# Reading a nanobody interface with ribosomal protein uL24

An aspartate sits on a strand of the large ribosomal subunit protein uL24, offering a negative charge among leucine, tyrosine and valine neighbours. The nanobody examined here is modelled against this mixed surface. All structures and binding outcomes below are computed predictions, not measurements.

Target sequence: MVRVISSQPRKQRKARYNAPHHMRGSLLHAALSKELQGKYKRRSIRVIKGDTVKVLRGDHAGTEGLVDYVITRDARIVVDGVSVKKADGTEVPRPVDPSNVMITDLNLEDKRREQKLSGE

Starting nanobody: EVQLVESGGGVVQPGRSLRLSCAASGFSLSLYRMHWVRQAPGKGLEWIGNISLAGSTEYNPSLKSLVTISRDDSTNTLYLQMNSLRAEDTAIYYCARYRGGRLGGTFGFASWGKGTLVTVSS

The predicted pose of the binder on its target:
Amino acid sequence: MVRVISSQPRKQRKARYNAPHHMRGSLLHAALSKELQGKYKRRSIRVIKGDTVKVLRGDHAGTEGLVDYVITRDARIVVDGVSVKKADGTEVPRPVDPSNVMITDLNLEDKRREQKLSGE
Amino acid sequence: EVQLVESGGGVVQPGRSLRLSCAASGFSLSLYRMHWVRQAPGKGLEWIGNISLAGSTEYNPSLKSLVTISRDDSTNTLYLQMNSLRAEDTAIYYCARYRGGRLGGTFGFASWGKGTLVTVSS
């Protein structure tokens, strides 16, 4: 029996799905940069569109870009400039796991988010 | 090398429409959220709108009914369609790729074109 363990895309997709709905927000948390941790006195926050992140691990480690959108169902984020080249030579966005990024600048357009960060 | 070149500006009469182009080189437009901004004489920068990697658009609420952003991935060109132009739309128009955050914030580098001048004059 040939067992292609953990390398099969279907098995990996199942593992990502299983978080309960009320816990999906925590799966979208990313660490803040040290500067932001000092400013806002917290280690992490939920990533939203418009945040700037730096990829910490993988083929795109070191890449810094804006979060273009969030894929809540899969607990993934789409970051500007983070792509994969398909066999036909075209590049498509590659969603990344928030655990593999660090927030370097926050989108504060939403005043409720800004007030939450200031501790009020 | 990343370059953005705006074109299509000029003198137009009030009430007319104009389409601006932004030719990008050195990167694929489909992989970055792209913005249009403008600067009227003596004023600060005004954000017009953006287009996401997936093609979804967002607009400045005060301009939403007057503008449309689109892109052509095969020519790597970003477009701004402006309708019902008014004298207050006279400005230099820029396309921009931001590294992070909102346009004009404290974030890192933004890539900008040199701009194209639109003058709305009777």

That aspartate is target Asp68. It meets Arg33 from the binder's first binding loop, CDR1, and Leu53 from CDR2, while CDR3 lies near target Thr52 and Leu66. Every substitution is in the binder, and each variant is built from and compared with the running best, initially the starting nanobody.

## Leu31 to Lys, Phe107 to Leu

In CDR1, Leu31 rests against target Ser83, Glu91, Val92 and Pro93. Phe107 in CDR3 has no stable contact.

Q: True or false: this pair weakens predicted binding.

A: True, it becomes weaker, and the pair is dropped. No reliable pose emerges. Lysine's charge may suit the partly nonpolar patch poorly, though its effect is not isolated.

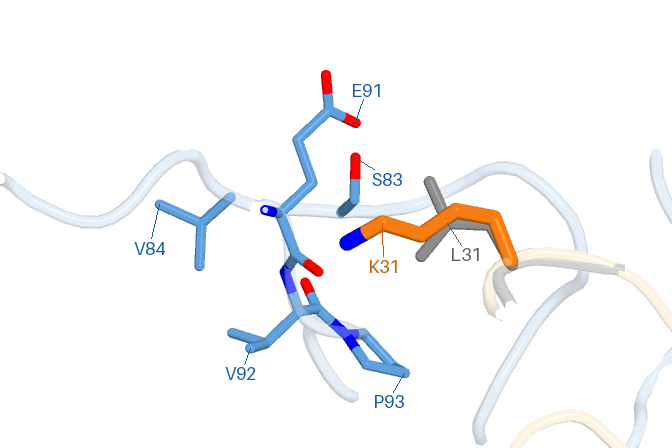
Leu31 to Lys, overlaid on the earlier pose, with the old side chain gray, the new one orange and target Ser83, Val84, Glu91, Val92 and Pro93 blue. Only one of the repeated predictions is pictured each time, with dashes for its possible hydrogen bonds; some don't hold up in repeat predictions, and the text doesn't count them.

## Ser28 to Thr, Ser52 to Gly, Gly104 to Arg

Binder Ser52 in CDR2 grazes target Asp68. Ser28 in CDR1 and Gly104 in CDR3 have no lasting contacts.

Q: I'm deciding whether to order this variant. Is it predicted to bind better or worse?

A: Far better, and it becomes the running best. The pose shifts and Thr28 hydrogen-bonds to target Glu91, while Gly52 still grazes Asp68 and Arg104 finds no steady partner. The new bond may help, but credit cannot be divided.

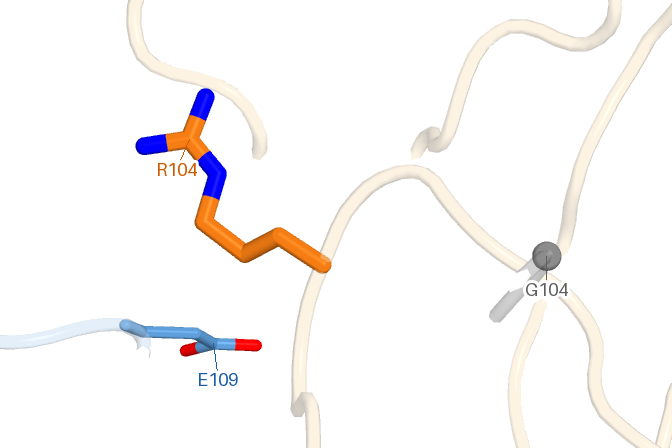
Gly104 to Arg near target Glu109, with the old binder overlaid on the new pose.

## Tyr98 to Arg, Arg104 to Tyr

In CDR3, Tyr98 lies against target Leu66, while Arg104 is unengaged.

Q: What happens to predicted affinity with these substitutions?

A: It holds about steady, so the running best stays. Arg98 also leans on Leu66, and Tyr104 remains free. Arginine's hydrocarbon stem may stand in for the ring.

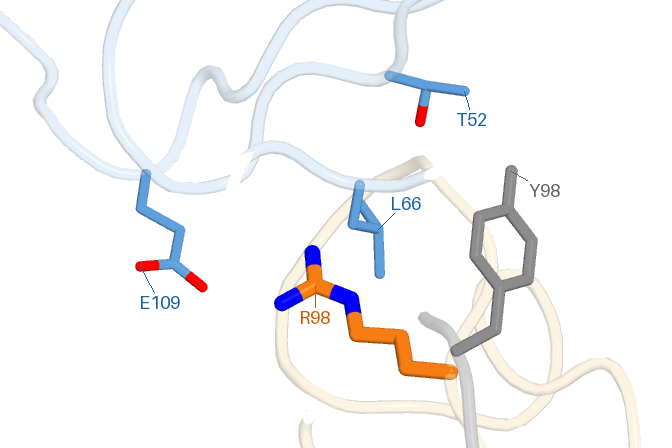
Tyr98 to Arg beside target Thr52, Leu66 and Glu109.

## Leu31 to Met, Leu103 to Asn

Leu31 covers the patch around target Pro93 and shares a backbone hydrogen bond with target Gly81. Leu103 in CDR3 touches target Gly50 and Leu66.

Q: True or false: this pair makes a weaker predicted binder.

A: False, it is predicted to be stronger and becomes the running best. Met31 keeps leucine's contacts, Asn103 disengages, and Thr28 gains packing against target Glu91. Flexible methionine may fit more comfortably, though either substitution could be responsible.

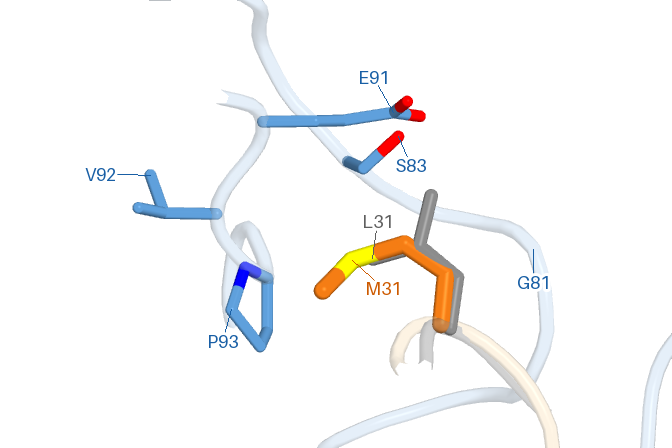
Leu31 to Met among target Gly81, Ser83, Glu91, Val92 and Pro93.

## Tyr32 to Ala, Leu53 to Phe, Gly101 to Leu

Tyr32 in CDR1 rests on target Asp80 and Gly81, and Leu53 on target Asp68 and Pro93. Gly101 in CDR3 brushes target Thr52 and Asp105.

Q: If I order this variant, should I expect better or worse binding?

A: Far worse; predicted binding plunges, and it is discarded. Without a dependable pose, lost ring packing and crowding by larger side chains are only possible explanations.

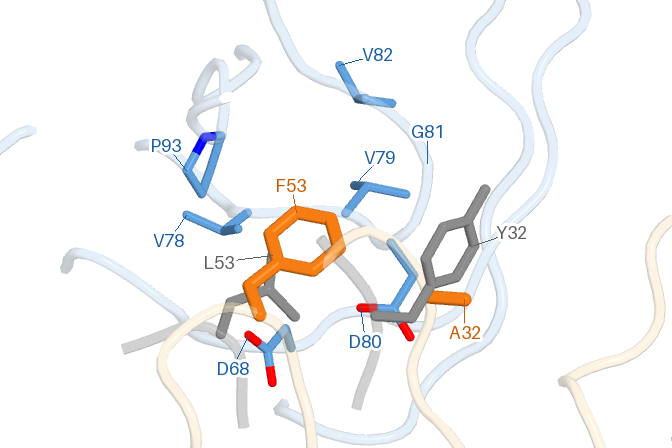
Leu53 to Phe and Tyr32 to Ala near target Asp68, Asp80, Gly81 and Pro93.

## Met31 to His

Met31 nestles against target Ser83, Glu91, Val92 and Pro93.

Q: What happens to modelled affinity when histidine replaces it?

A: It falls sharply, with no trustworthy pose, so methionine stays. This lone substitution suggests that the patch prefers an aliphatic chain to a rigid, polar ring.

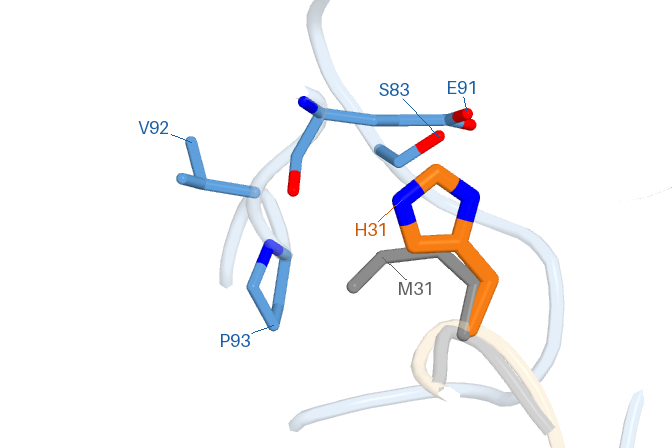
Met31 to His, overlaid on the earlier pose, with target Ser83, Glu91, Val92 and Pro93.

## Ala54 to Trp

Ala54 in CDR2 touches target Tyr69.

Q: True or false: tryptophan here weakens predicted binding.

A: True, it weakens, and alanine is kept. Trp54 reaches both Tyr69 and Val78 on the target, so the contacts alone do not explain the loss.

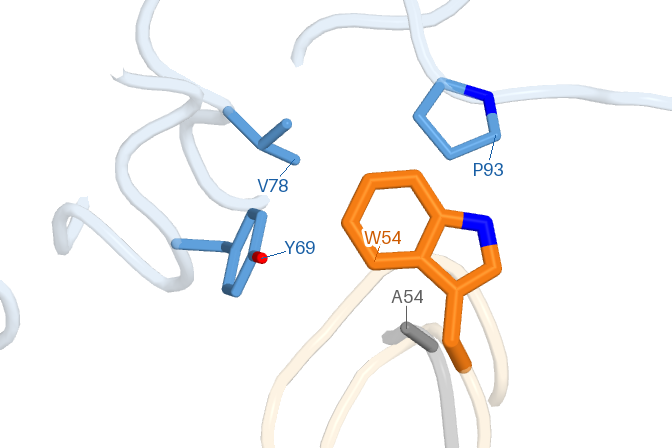
Ala54 to Trp beside target Tyr69, Val78 and Pro93.

## Thr28 to Gly, Glu58 to Trp, Arg99 to Ala

Thr28 hydrogen-bonds to target Glu91. Glu58 in CDR2 and Arg99 in CDR3 form salt bridges with target Lys49 and Glu64, respectively.

Q: Before I order it, is this variant predicted to bind better or worse?

A: Far worse, so the running best stands. The binder cannot be placed with confidence. Removing three polar interactions together is a plausible cause.

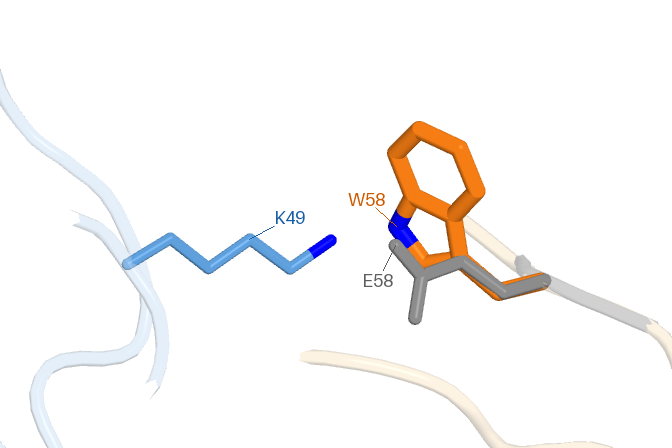
Glu58 to Trp near target Lys49, overlaid on the earlier pose.

## Tyr32 to Phe, Arg33 to Ala, Glu58 to Asn

Tyr32 contacts target Asp80 and Gly81. Arg33 pairs its charge with target Asp68, as Glu58 does with target Lys49.

Q: What do these substitutions do to computed affinity?

A: It falls steeply, and none is kept. In a shifted pose, Phe32 retains the ring's packing and Ala33 keeps a backbone hydrogen bond to target Asp80. Both salt bridges vanish, which probably explains much of the drop.

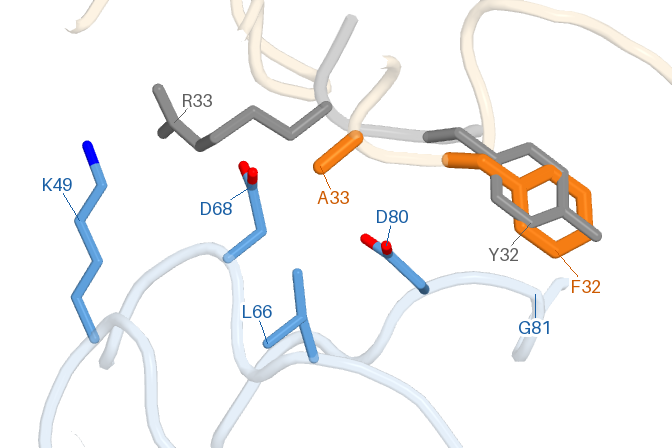
Arg33 to Ala and Tyr32 to Phe with target Lys49, Leu66, Asp68, Asp80 and Gly81.

## Tyr98 to Asp

In the running best, Tyr98 no longer touches the target consistently.

Q: True or false: aspartate here makes predicted binding weaker.

A: False, predicted binding is far stronger, making this the running best. Asp98 and Arg33 now press against target Leu66, Arg99 forms a salt bridge with target Asp105, and the binder's Gly100 backbone hydrogen-bonds to target Thr52. Aspartate is no natural partner for leucine, so the benefit may be indirect, with a shorter side chain letting CDR3 settle.

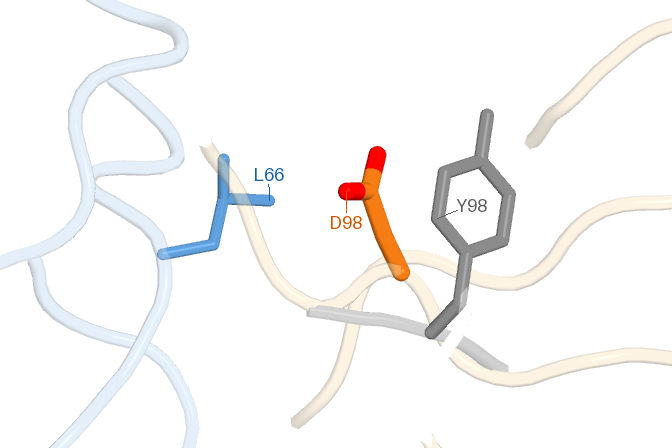
Tyr98 to Asp beside target Leu66.

## Asp98 to Tyr, Arg99 to Leu, Arg104 to Asn

Asp98 meets target Leu66, Arg99 engages target Thr52 and Asp105, and Arg104 now lies along target Glu109 and Lys111.

Q: Would ordering this variant give me a better or worse predicted binder?

A: A far worse one, so it is set aside. The pose moves, and Tyr98 touches Leu66, but Leu99 and Asn104 lose hold. Although Ala54 gains packing against target Tyr69, binder Gly100 and Gly101 lose backbone bonds, suggesting that CDR3 is unseated.

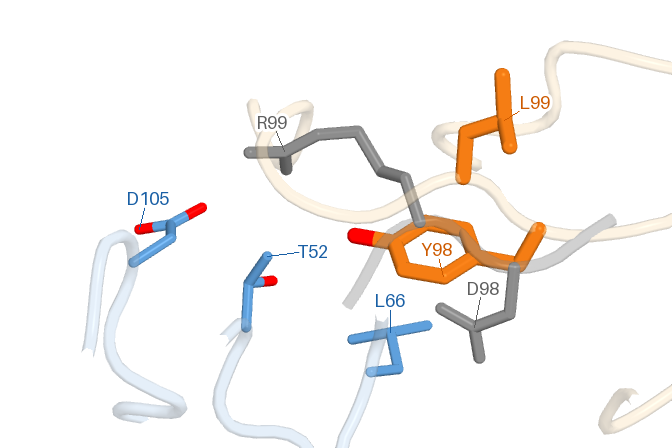
Asp98 to Tyr and Arg99 to Leu with target Thr52, Leu66 and Asp105.

## Met31 to Ala, Leu53 to Glu

Both binder residues touch target Pro93, and Leu53 also contacts target Asp68.

Q: What happens to predicted affinity when both change?

A: It falls a long way, and the pair is rejected. No clear pose forms. Alanine may leave the patch underfilled, while glutamate may repel Asp68.

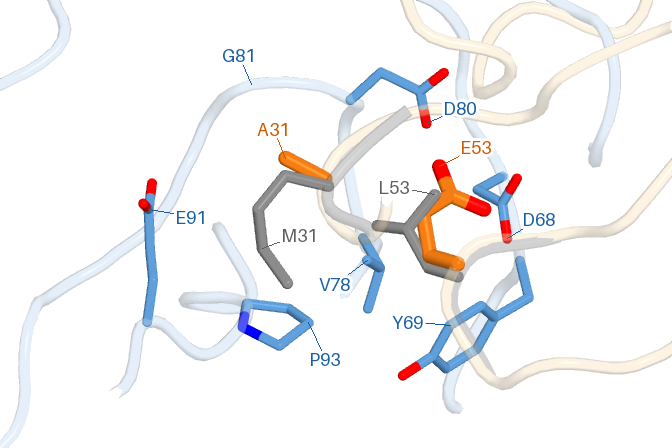
Met31 to Ala and Leu53 to Glu, overlaid on the earlier pose, near target Asp68, Gly81, Glu91 and Pro93.

## Gly101 to Phe

The binder's Gly101 backbone hydrogen-bonds to target Gly50 and Thr52.

Q: True or false: phenylalanine here weakens modelled binding.

A: True, by a wide margin, so glycine stays. Phe101 leans on target Asp105 but loses both bonds. Arg99's salt bridge also goes, as does binder Arg102's backbone bond to target Leu106. The loop probably needs a tiny residue to approach so closely.

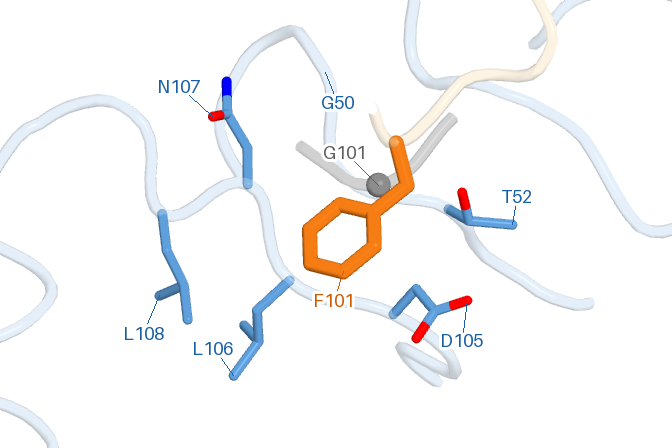
Gly101 to Phe among target Gly50, Thr52, Asp105 and Leu106.

## Tyr32 to His, Arg99 to Gln

Tyr32 sits against target Asp80 and Gly81, while Arg99 bonds with target Thr52 and Asp105.

Q: I'm considering an order. Is this variant expected to bind better or worse?

A: Worse; predicted binding drops, and the running best holds. His32 only skims its partners, and Gln99 detaches. Binder Arg102 and Asn103 gain backbone bonds to target Asp105, apparently too little to replace the lost packing, charge pair and neighbouring hydrogen bonds.

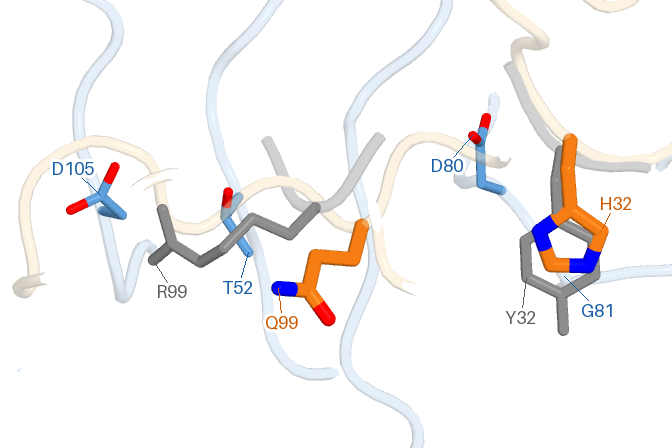
Arg99 to Gln and Tyr32 to His with target Thr52, Asp80, Gly81 and Asp105.

## Arg33 to Tyr, Ala54 to Phe

Arg33 bridges to target Asp68 and contacts target Leu66 and Asp80. Ala54 lightly touches target Asp68 and Tyr69.

Q: What happens to computed affinity when both become aromatic?

A: It falls heavily, with no convincing pose, and neither is kept. The missing positive charge and the added bulk could each contribute.

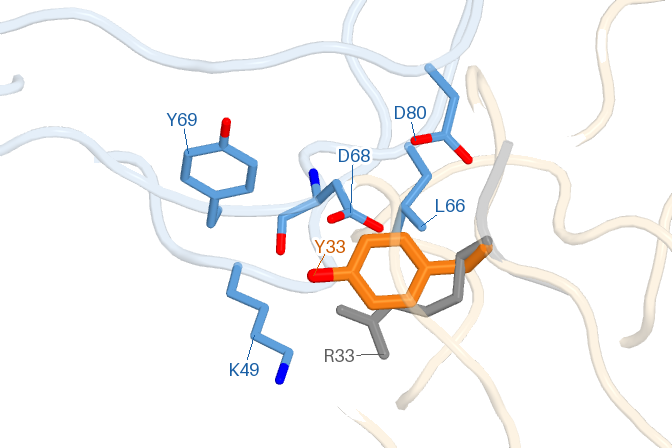
Arg33 to Tyr, overlaid on the earlier pose, near target Lys49, Leu66, Asp68, Tyr69 and Asp80.

## What this target wants from a binder

The overall best is the Tyr98 to Asp variant, which also carries Ser28 to Thr, Leu31 to Met, Ser52 to Gly, Leu103 to Asn and Gly104 to Arg. It is predicted to bind far better than the start, with a confidently modelled interface.

Final nanobody: EVQLVESGGGVVQPGRSLRLSCAASGFTLSMYRMHWVRQAPGKGLEWIGNIGLAGSTEYNPSLKSLVTISRDDSTNTLYLQMNSLRAEDTAIYYCARDRGGRNRGTFGFASWGKGTLVTVSS

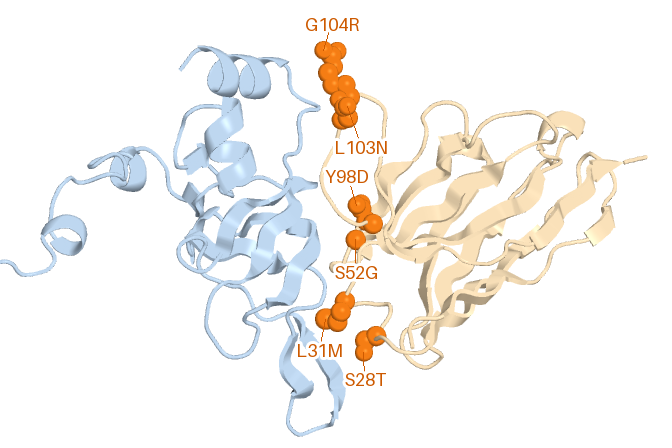
The whole final complex, with the target pale blue, the binder pale orange and side chains that differ from the start as orange spheres.

In CDR1 and CDR2, the predictions favor aliphatic side chains, Met31 and Leu53, around target Pro93. They also favor an aromatic ring at binder position 32 and Thr28 beside target Glu91. Complementary charges complete this surface, with Arg33 facing target Asp68 and Glu58 facing target Lys49.

In CDR3, they favor a close backbone approach: short Asp98, Arg99 paired with target Asp105, and Gly100 and Gly101 against target Thr52. Binder Arg102 adds backbone bonds to target Leu106 and Leu108. Many of these preferences rest on grouped substitutions, and those at 100 and 102 on contacts alone.

The clearest things to avoid in the binder come from single substitutions: histidine at 31, tryptophan at 54 and phenylalanine at 101. Overall, the predictions favor preserving salt bridges and backbone hydrogen bonds over adding bulk to reach more of the target.